The target was an integron gene cassette protein.

Target sequence: MPYFMNNLMGESTDSPDEAQIRLILAAFQESDDEHTDVSLGHESGWTLSVFRDKRLLWENVEDTDVSPREGRLDSWDDVVDLILELSRGNIEAVDTFGWDS

Starting minibinder: DRVARFFSRLLKALKPFLTPSQYRYLRRAYYRIRAERYRTRRPPTSEEEEEEIEEFFEAIEAVLQ

This is the structural model for those sequences.
Amino acid sequence: MPYFMNNLMGESTDSPDEAQIRLILAAFQESDDEHTDVSLGHESGWTLSVFRDKRLLWENVEDTDVSPREGRLDSWDDVVDLILELSRGNIEAVDTFGWDS
Amino acid sequence: DRVARFFSRLLKALKPFLTPSQYRYLRRAYYRIRAERYRTRRPPTSEEEEEEIEEFFEAIEAVLQ
């Protein structure tokens, strides 16, 4: 399976579909300071980490030569769209998003 | 962040020897380190770095034993 998502509790879901992704992200409405991030990881090492305020980190956990890139989105729909691009393996689509750093 | 870079290299080196579940487990430990650094927005103290190193090695031991 080419991708997996970690929920706020650290539980993994293999290859979640859009409905499952939205459910996992909806948990932010009840999150606390100890459960602050959700991630979608692709088997290539590329990872989107998502925070409650819609800040994002984009990194390849297997590539030490590139610093994590940071950004923020205005809506959860935009977050889901970016997550879905990564779930499809569209690394270039995510990489060309307007990251701040 | 030299700690995160070291663990990234180690994770890459271990990947061929891990099941998908084991690999995801180790990546979760890495994500917690990155999330904490991002959340605090400050350099880690020496004490925090030591805890991160210990936690990651404990995670490695758990998956390899």

All structures and binding outcomes here are computed predictions, with no experiments behind them.

## Step 1: Y30F

The model said Y30F weakened the interface. Y30, on the binder's second helix, had hydrogen-bonded to target E59 and rested against target V61. Phenylalanine keeps the ring but lacks the hydroxyl, and the variant could not be placed reliably on the target, suggesting that the hydroxyl mattered in the starting design.

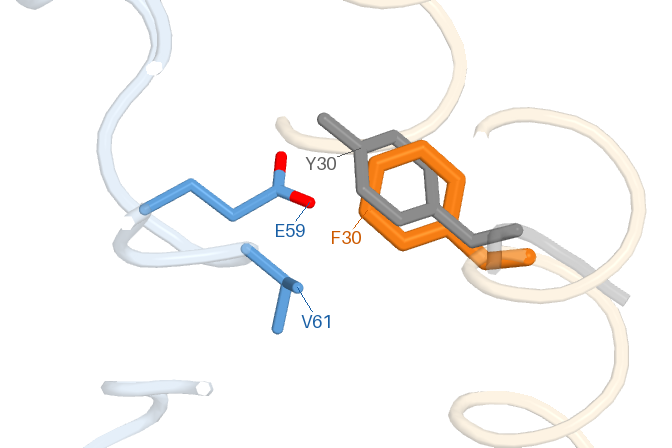
Y30F laid onto the earlier pose near target E59 and V61, with the old side chain gray, the new one orange and target residues blue. Here and below, any dashes link polar atoms that lie close in one sampled model; a bond that most other predictions lack is treated as absent in the text.

## Step 2: R9A

Predicted affinity after R9A stayed about level with the starting design. On helix 1, the arginine had leaned on target T64, which alanine only grazed. That contact apparently contributed little, and the swap was not kept.

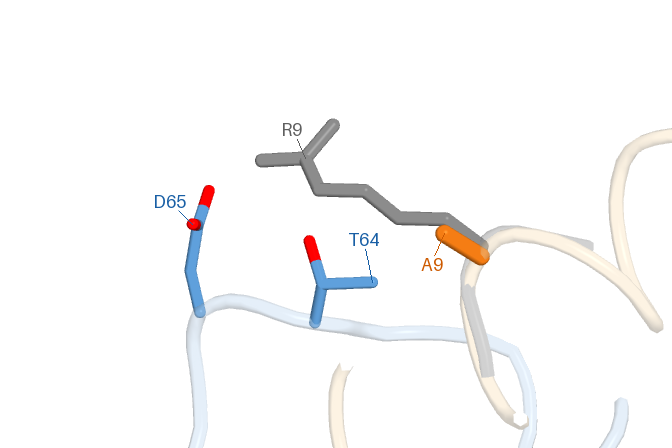
R9A beside target T64 and D65.

## Step 3: Y38Q

In silico, the Y38Q variant's affinity was on par with the start. The helix 2 tyrosine had lain against target F51, R55, L57 and E70. With glutamine, the binder adopted a different pose, bringing this position to target F4 and E43. The tie therefore said little about whether glutamine suited the original site, and tyrosine stayed.

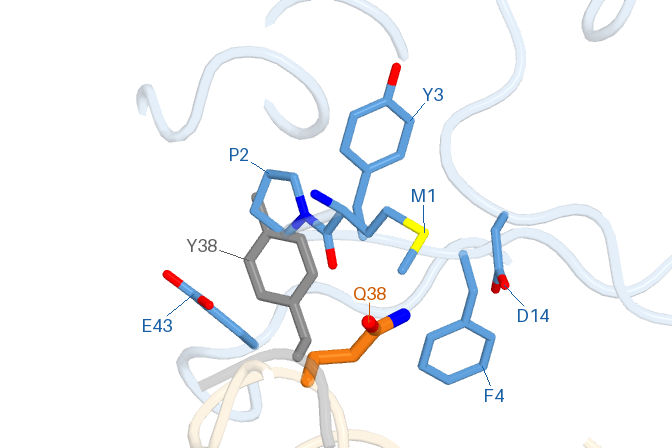
Y38Q with the old binder laid onto the new pose, near target F4, D14 and E43.

## Step 4: R24E

The R24E swap loosened the binder's predicted grip. R24, on helix 2, had touched target F4 and formed a salt bridge with target D14. Glutamate would put a negative charge beside that aspartate, a likely reason the variant found no convincing pose.

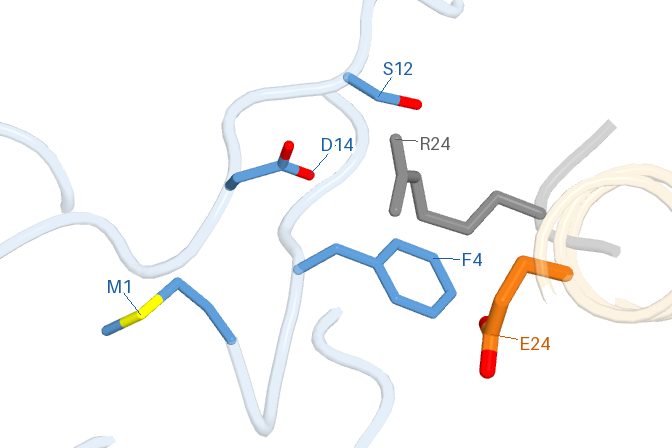
R24E among target M1, F4, S12 and D14.

## Step 5: A35I

According to the model, A35I left the interface about as strong as before. The helix 2 alanine had sat against target D37 and F51, but the binder changed pose, and isoleucine met target H42, E43 and G45 instead. The starting sequence remained the best design so far.

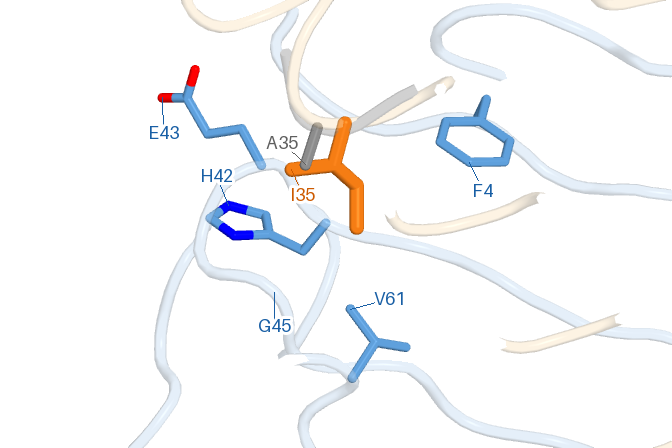
A35I with the old binder laid onto the new pose, near target H42, E43 and G45.

## Step 6: R28Y

With R28Y, predicted affinity rose above the starting design's. The helix 2 arginine had contacted target G10 and hydrogen-bonded to its backbone. Tyrosine kept the contact without the bond. Glycine leaves a strand's backbone exposed, which may suit a flat ring.

Elsewhere, binder S8 and R27 gained hydrogen bonds to the backbones of target D63 and W46, respectively, and binder Y23 settled against target E62. Binder A35 lost touch with target D37, and binder Y30 lost its bond to target E59, so that bond was evidently not always needed. R28Y was carried forward.

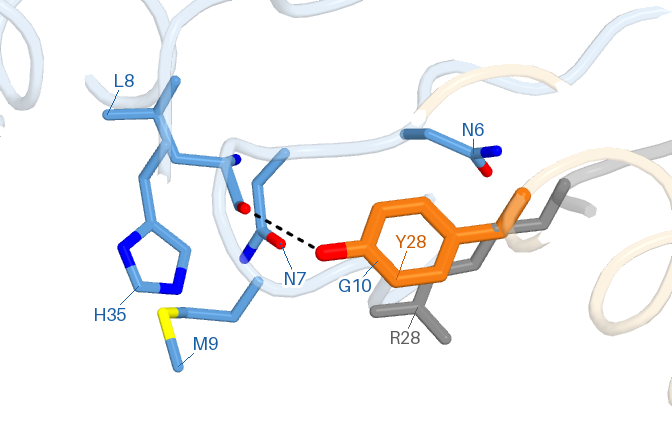
R28Y near target N6, M9, G10 and H35.

## Step 7: L11K

The L11K variant's computed affinity fell far below that of the best design so far. L11, on helix 1, had only brushed target V61, yet lysine left the binder without a dependable pose. So light a contact hardly explains the drop. Perhaps the charge disturbed packing between the binder's own helices.

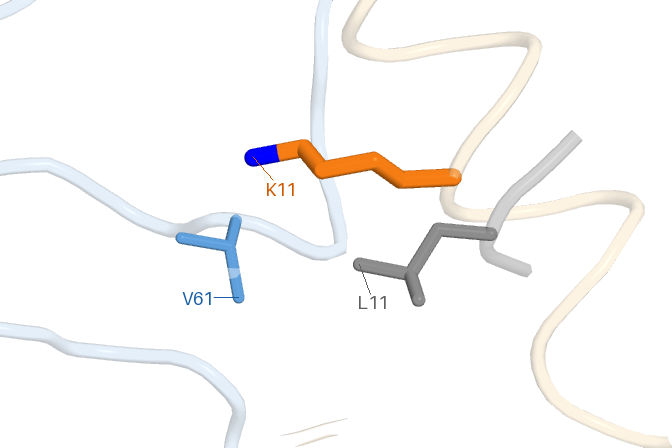
L11K beside target V61.

## Step 8: R27Y

Making the R27Y swap loosened the modelled grip. From helix 2, R27 had nestled against target F4, G45 and V61 while hydrogen-bonding to T47 and the backbones of H42 and W46. The variant had no clear placement, probably because a rigid ring with a lone hydroxyl cannot replace arginine's fan of hydrogen-bond donors.

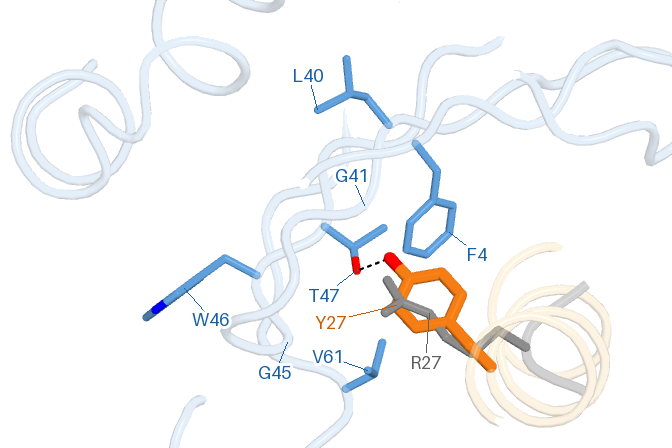
R27Y among target F4, G45, W46, T47 and V61.

## Step 9: R24I

The model said R24I greatly weakened the interface. Arginine's contacts with target F4 and D14 gave way to an uncertain pose. Isoleucine is hydrophobic enough for a phenylalanine neighbor, but it is short and uncharged. Since glutamate had also fared badly, the position seemed to need arginine's reach, its positive charge or both.

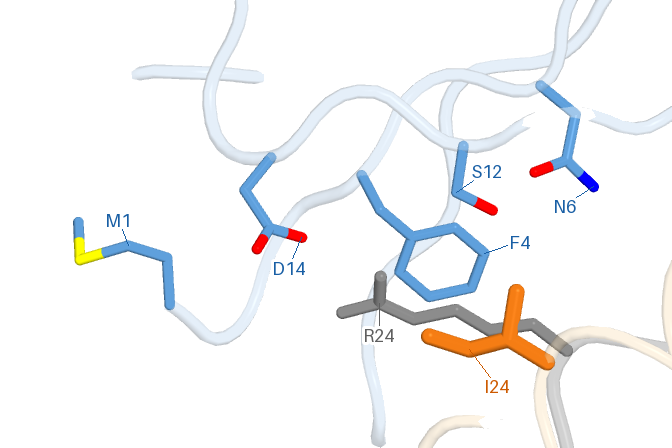
R24I laid onto the earlier pose near target F4, N6, S12 and D14.

## Step 10: Y38H

Predicted affinity decreased after Y38H. Tyrosine had covered target F51, L57 and E70, whereas the histidine variant could not be positioned with confidence. Neither histidine nor glutamine had clearly preserved the original pose, suggesting that this partly hydrophobic patch prefers a larger ring.

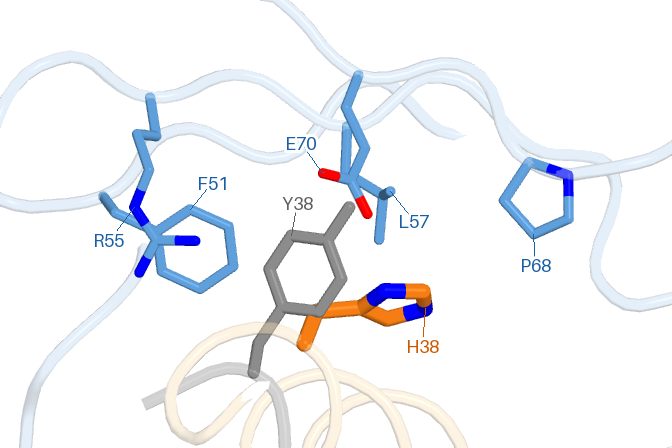
Y38H near target F51, R55, L57 and E70.

## Step 11: Y23L

In silico, the Y23L variant's affinity declined steeply. Y23, on helix 2, had lain against target E62 and hydrogen-bonded to it. No reliable pose emerged with leucine, plausibly because it offers a carboxylate no polar partner.

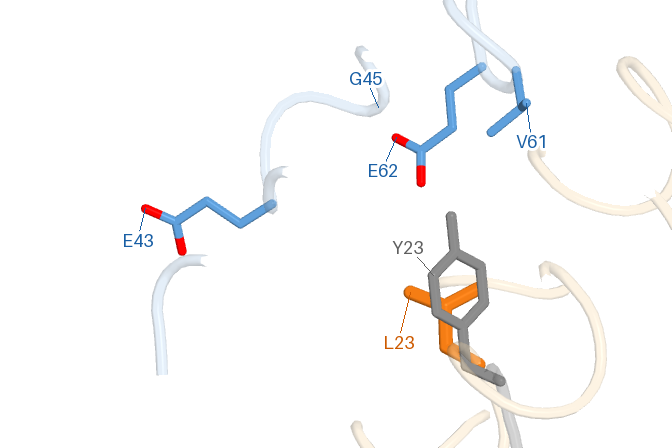
Y23L near target E43, G45, V61 and E62.

## Step 12: K15R

The K15R swap slackened the binder's predicted hold. The helix 1 lysine had formed a salt bridge with target E62 and a hydrogen bond to the backbone of target E43. Arginine preserved the charge, but the pose became uncertain. Its broader tip may fit poorly where lysine's compact amine served both partners.

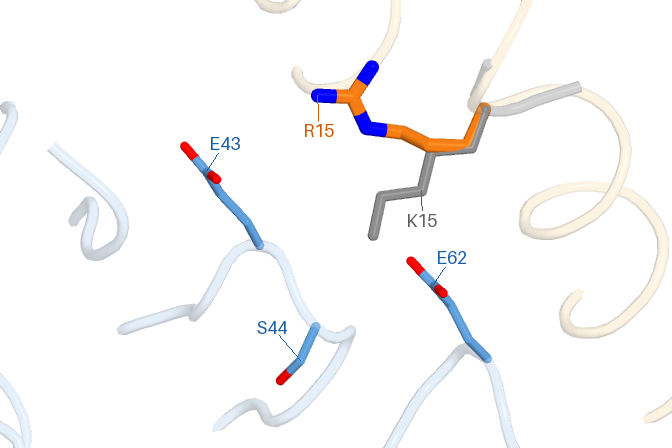
K15R laid onto the earlier pose near target E43, S44 and E62.

## Step 13: Y23M

The model found a weaker interface with Y23M. Methionine only skimmed target E62, losing tyrosine's hydrogen bond, and binder R27 also lost its bond to the backbone of target W46. Methionine cost less than leucine, but both results pointed to a preference for tyrosine's ring and hydroxyl.

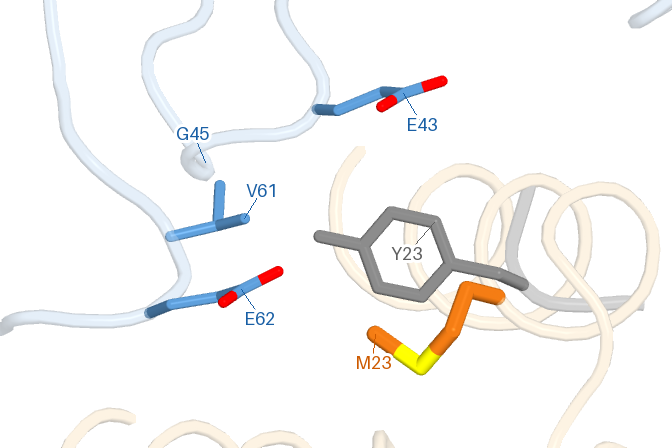
Y23M near target E43, G45, V61 and E62.

## Step 14: R34I

After R34I, predicted affinity dropped sharply against the best design so far. R34, on helix 2, had made a salt bridge with target E59. Isoleucine cannot pair with that charge, which may be why the variant lacked a credible pose.

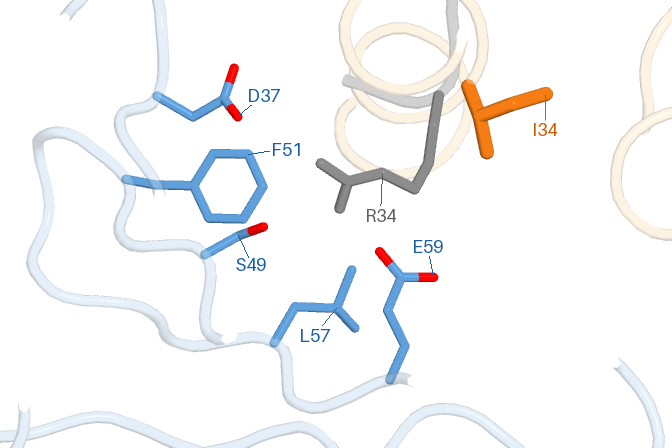
R34I laid onto the earlier pose near target F51, L57 and E59.

## Step 15: A35I

Tried again, now alongside Y28, A35I improved computed affinity over the best design so far. This time the pose held, and isoleucine sat against target F51 as alanine had. Binder Y38 gained a hydrogen bond to target R55, while binder Y23 lost its close packing with target E62.

The larger hydrophobic side chain probably fitted F51 more snugly. The same swap had brought no gain in step 5, so its value depended on the rest of the binder. A35I was kept along with R28Y.

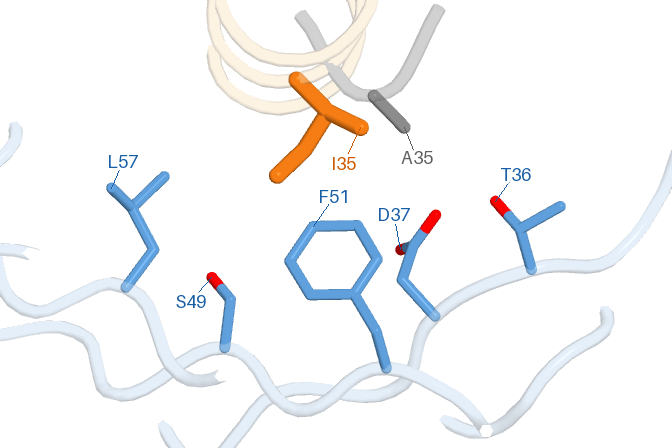
A35I near target D37, S49, F51 and L57.

## Step 16: A4I

Adding A4I tightened the predicted grip greatly. The helix 1 alanine had scarcely reached target T64, and isoleucine made no consistent target contact, so direct contacts do not explain the gain.

Other residues shifted: binder R27 met target G41, binder Y31 hydrogen-bonded to target S49, and binder R34 pressed against target E59. Binder S8 lost its bond to the backbone of target D63. Isoleucine may have steadied the binder's own helices, though that is only an inference. A4I joined R28Y and A35I.

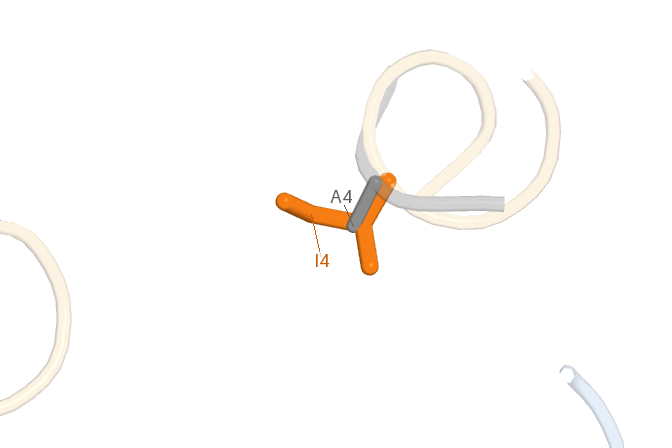
A4I, with no target residue close enough to be drawn.

## Step 17: R27V

The model said R27V weakened the interface severely. Arginine had contacted target F4, G41, G45 and V61, with hydrogen bonds to T47 and the backbones of H42, G45 and W46. Valine retained only the V61 contact.

Binder S8 traded one contact for another, L11 and Y23 gained packing, and Y31 and R34 lost some. As with tyrosine at this position, the likeliest cause of the decline was the loss of arginine's hydrogen-bond network. The swap was dropped.

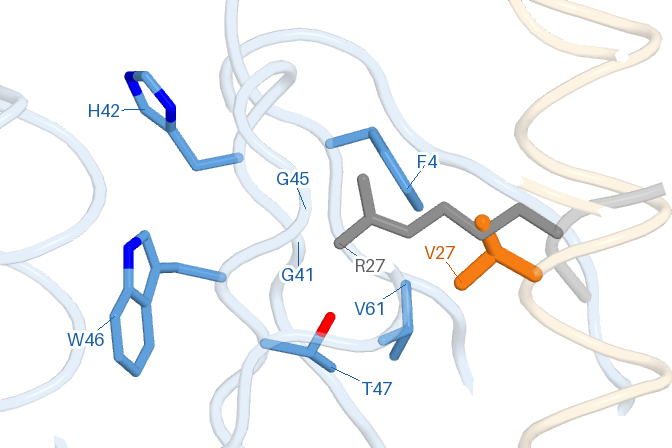
R27V among target F4, G41, H42, G45, W46, T47 and V61.

## The final design

The best design overall was A4I+R28Y+A35I. Its interface was modelled with confidence, and it was predicted to bind far better than the start.

Final sequence: DRVIRFFSRLLKALKPFLTPSQYRYLRYAYYRIRIERYRTRRPPTSEEEEEEIEEFFEAIEAVLQ

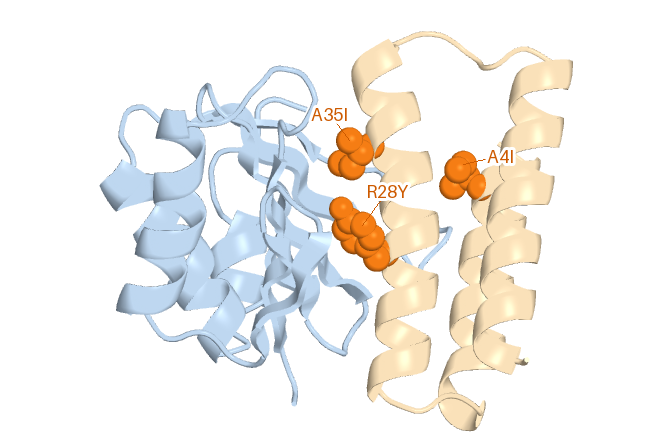
The final complex, with the target pale blue, the binder pale orange and the side chains changed by A4I+R28Y+A35I as orange spheres.

## What this target wants

The predictions favor a helix laid across the target's strands, carrying long, positive side chains and tyrosines. Binder position 27 calls for arginine to hydrogen-bond to target T47 and the nearby backbone. Arginines at 24 and 34 pair with target D14 and E59, while binder K15 and Y23 both engage target E62. Binder Y31, R32 and R41 add polar contacts in the final model, though they were never varied.

For packing, the predictions favor tyrosine at binder position 28 over target N6 and G10, at 30 beside target V61, and at 38 across target F51 and L57. With Y28 present, isoleucine suits position 35 against target F51. On helix 1, hydrophobic I4 and L11 are favored despite little direct contact.

The changes to avoid are removing or reversing the charges that face target D14 and E59, replacing binder R27 or Y23 with side chains that cannot make their hydrogen bonds, and putting lysine at position 11. Even the mild-looking Y30F, Y38H and K15R lowered predicted affinity, so matching a residue's charge or aromatic character alone appears not to be enough.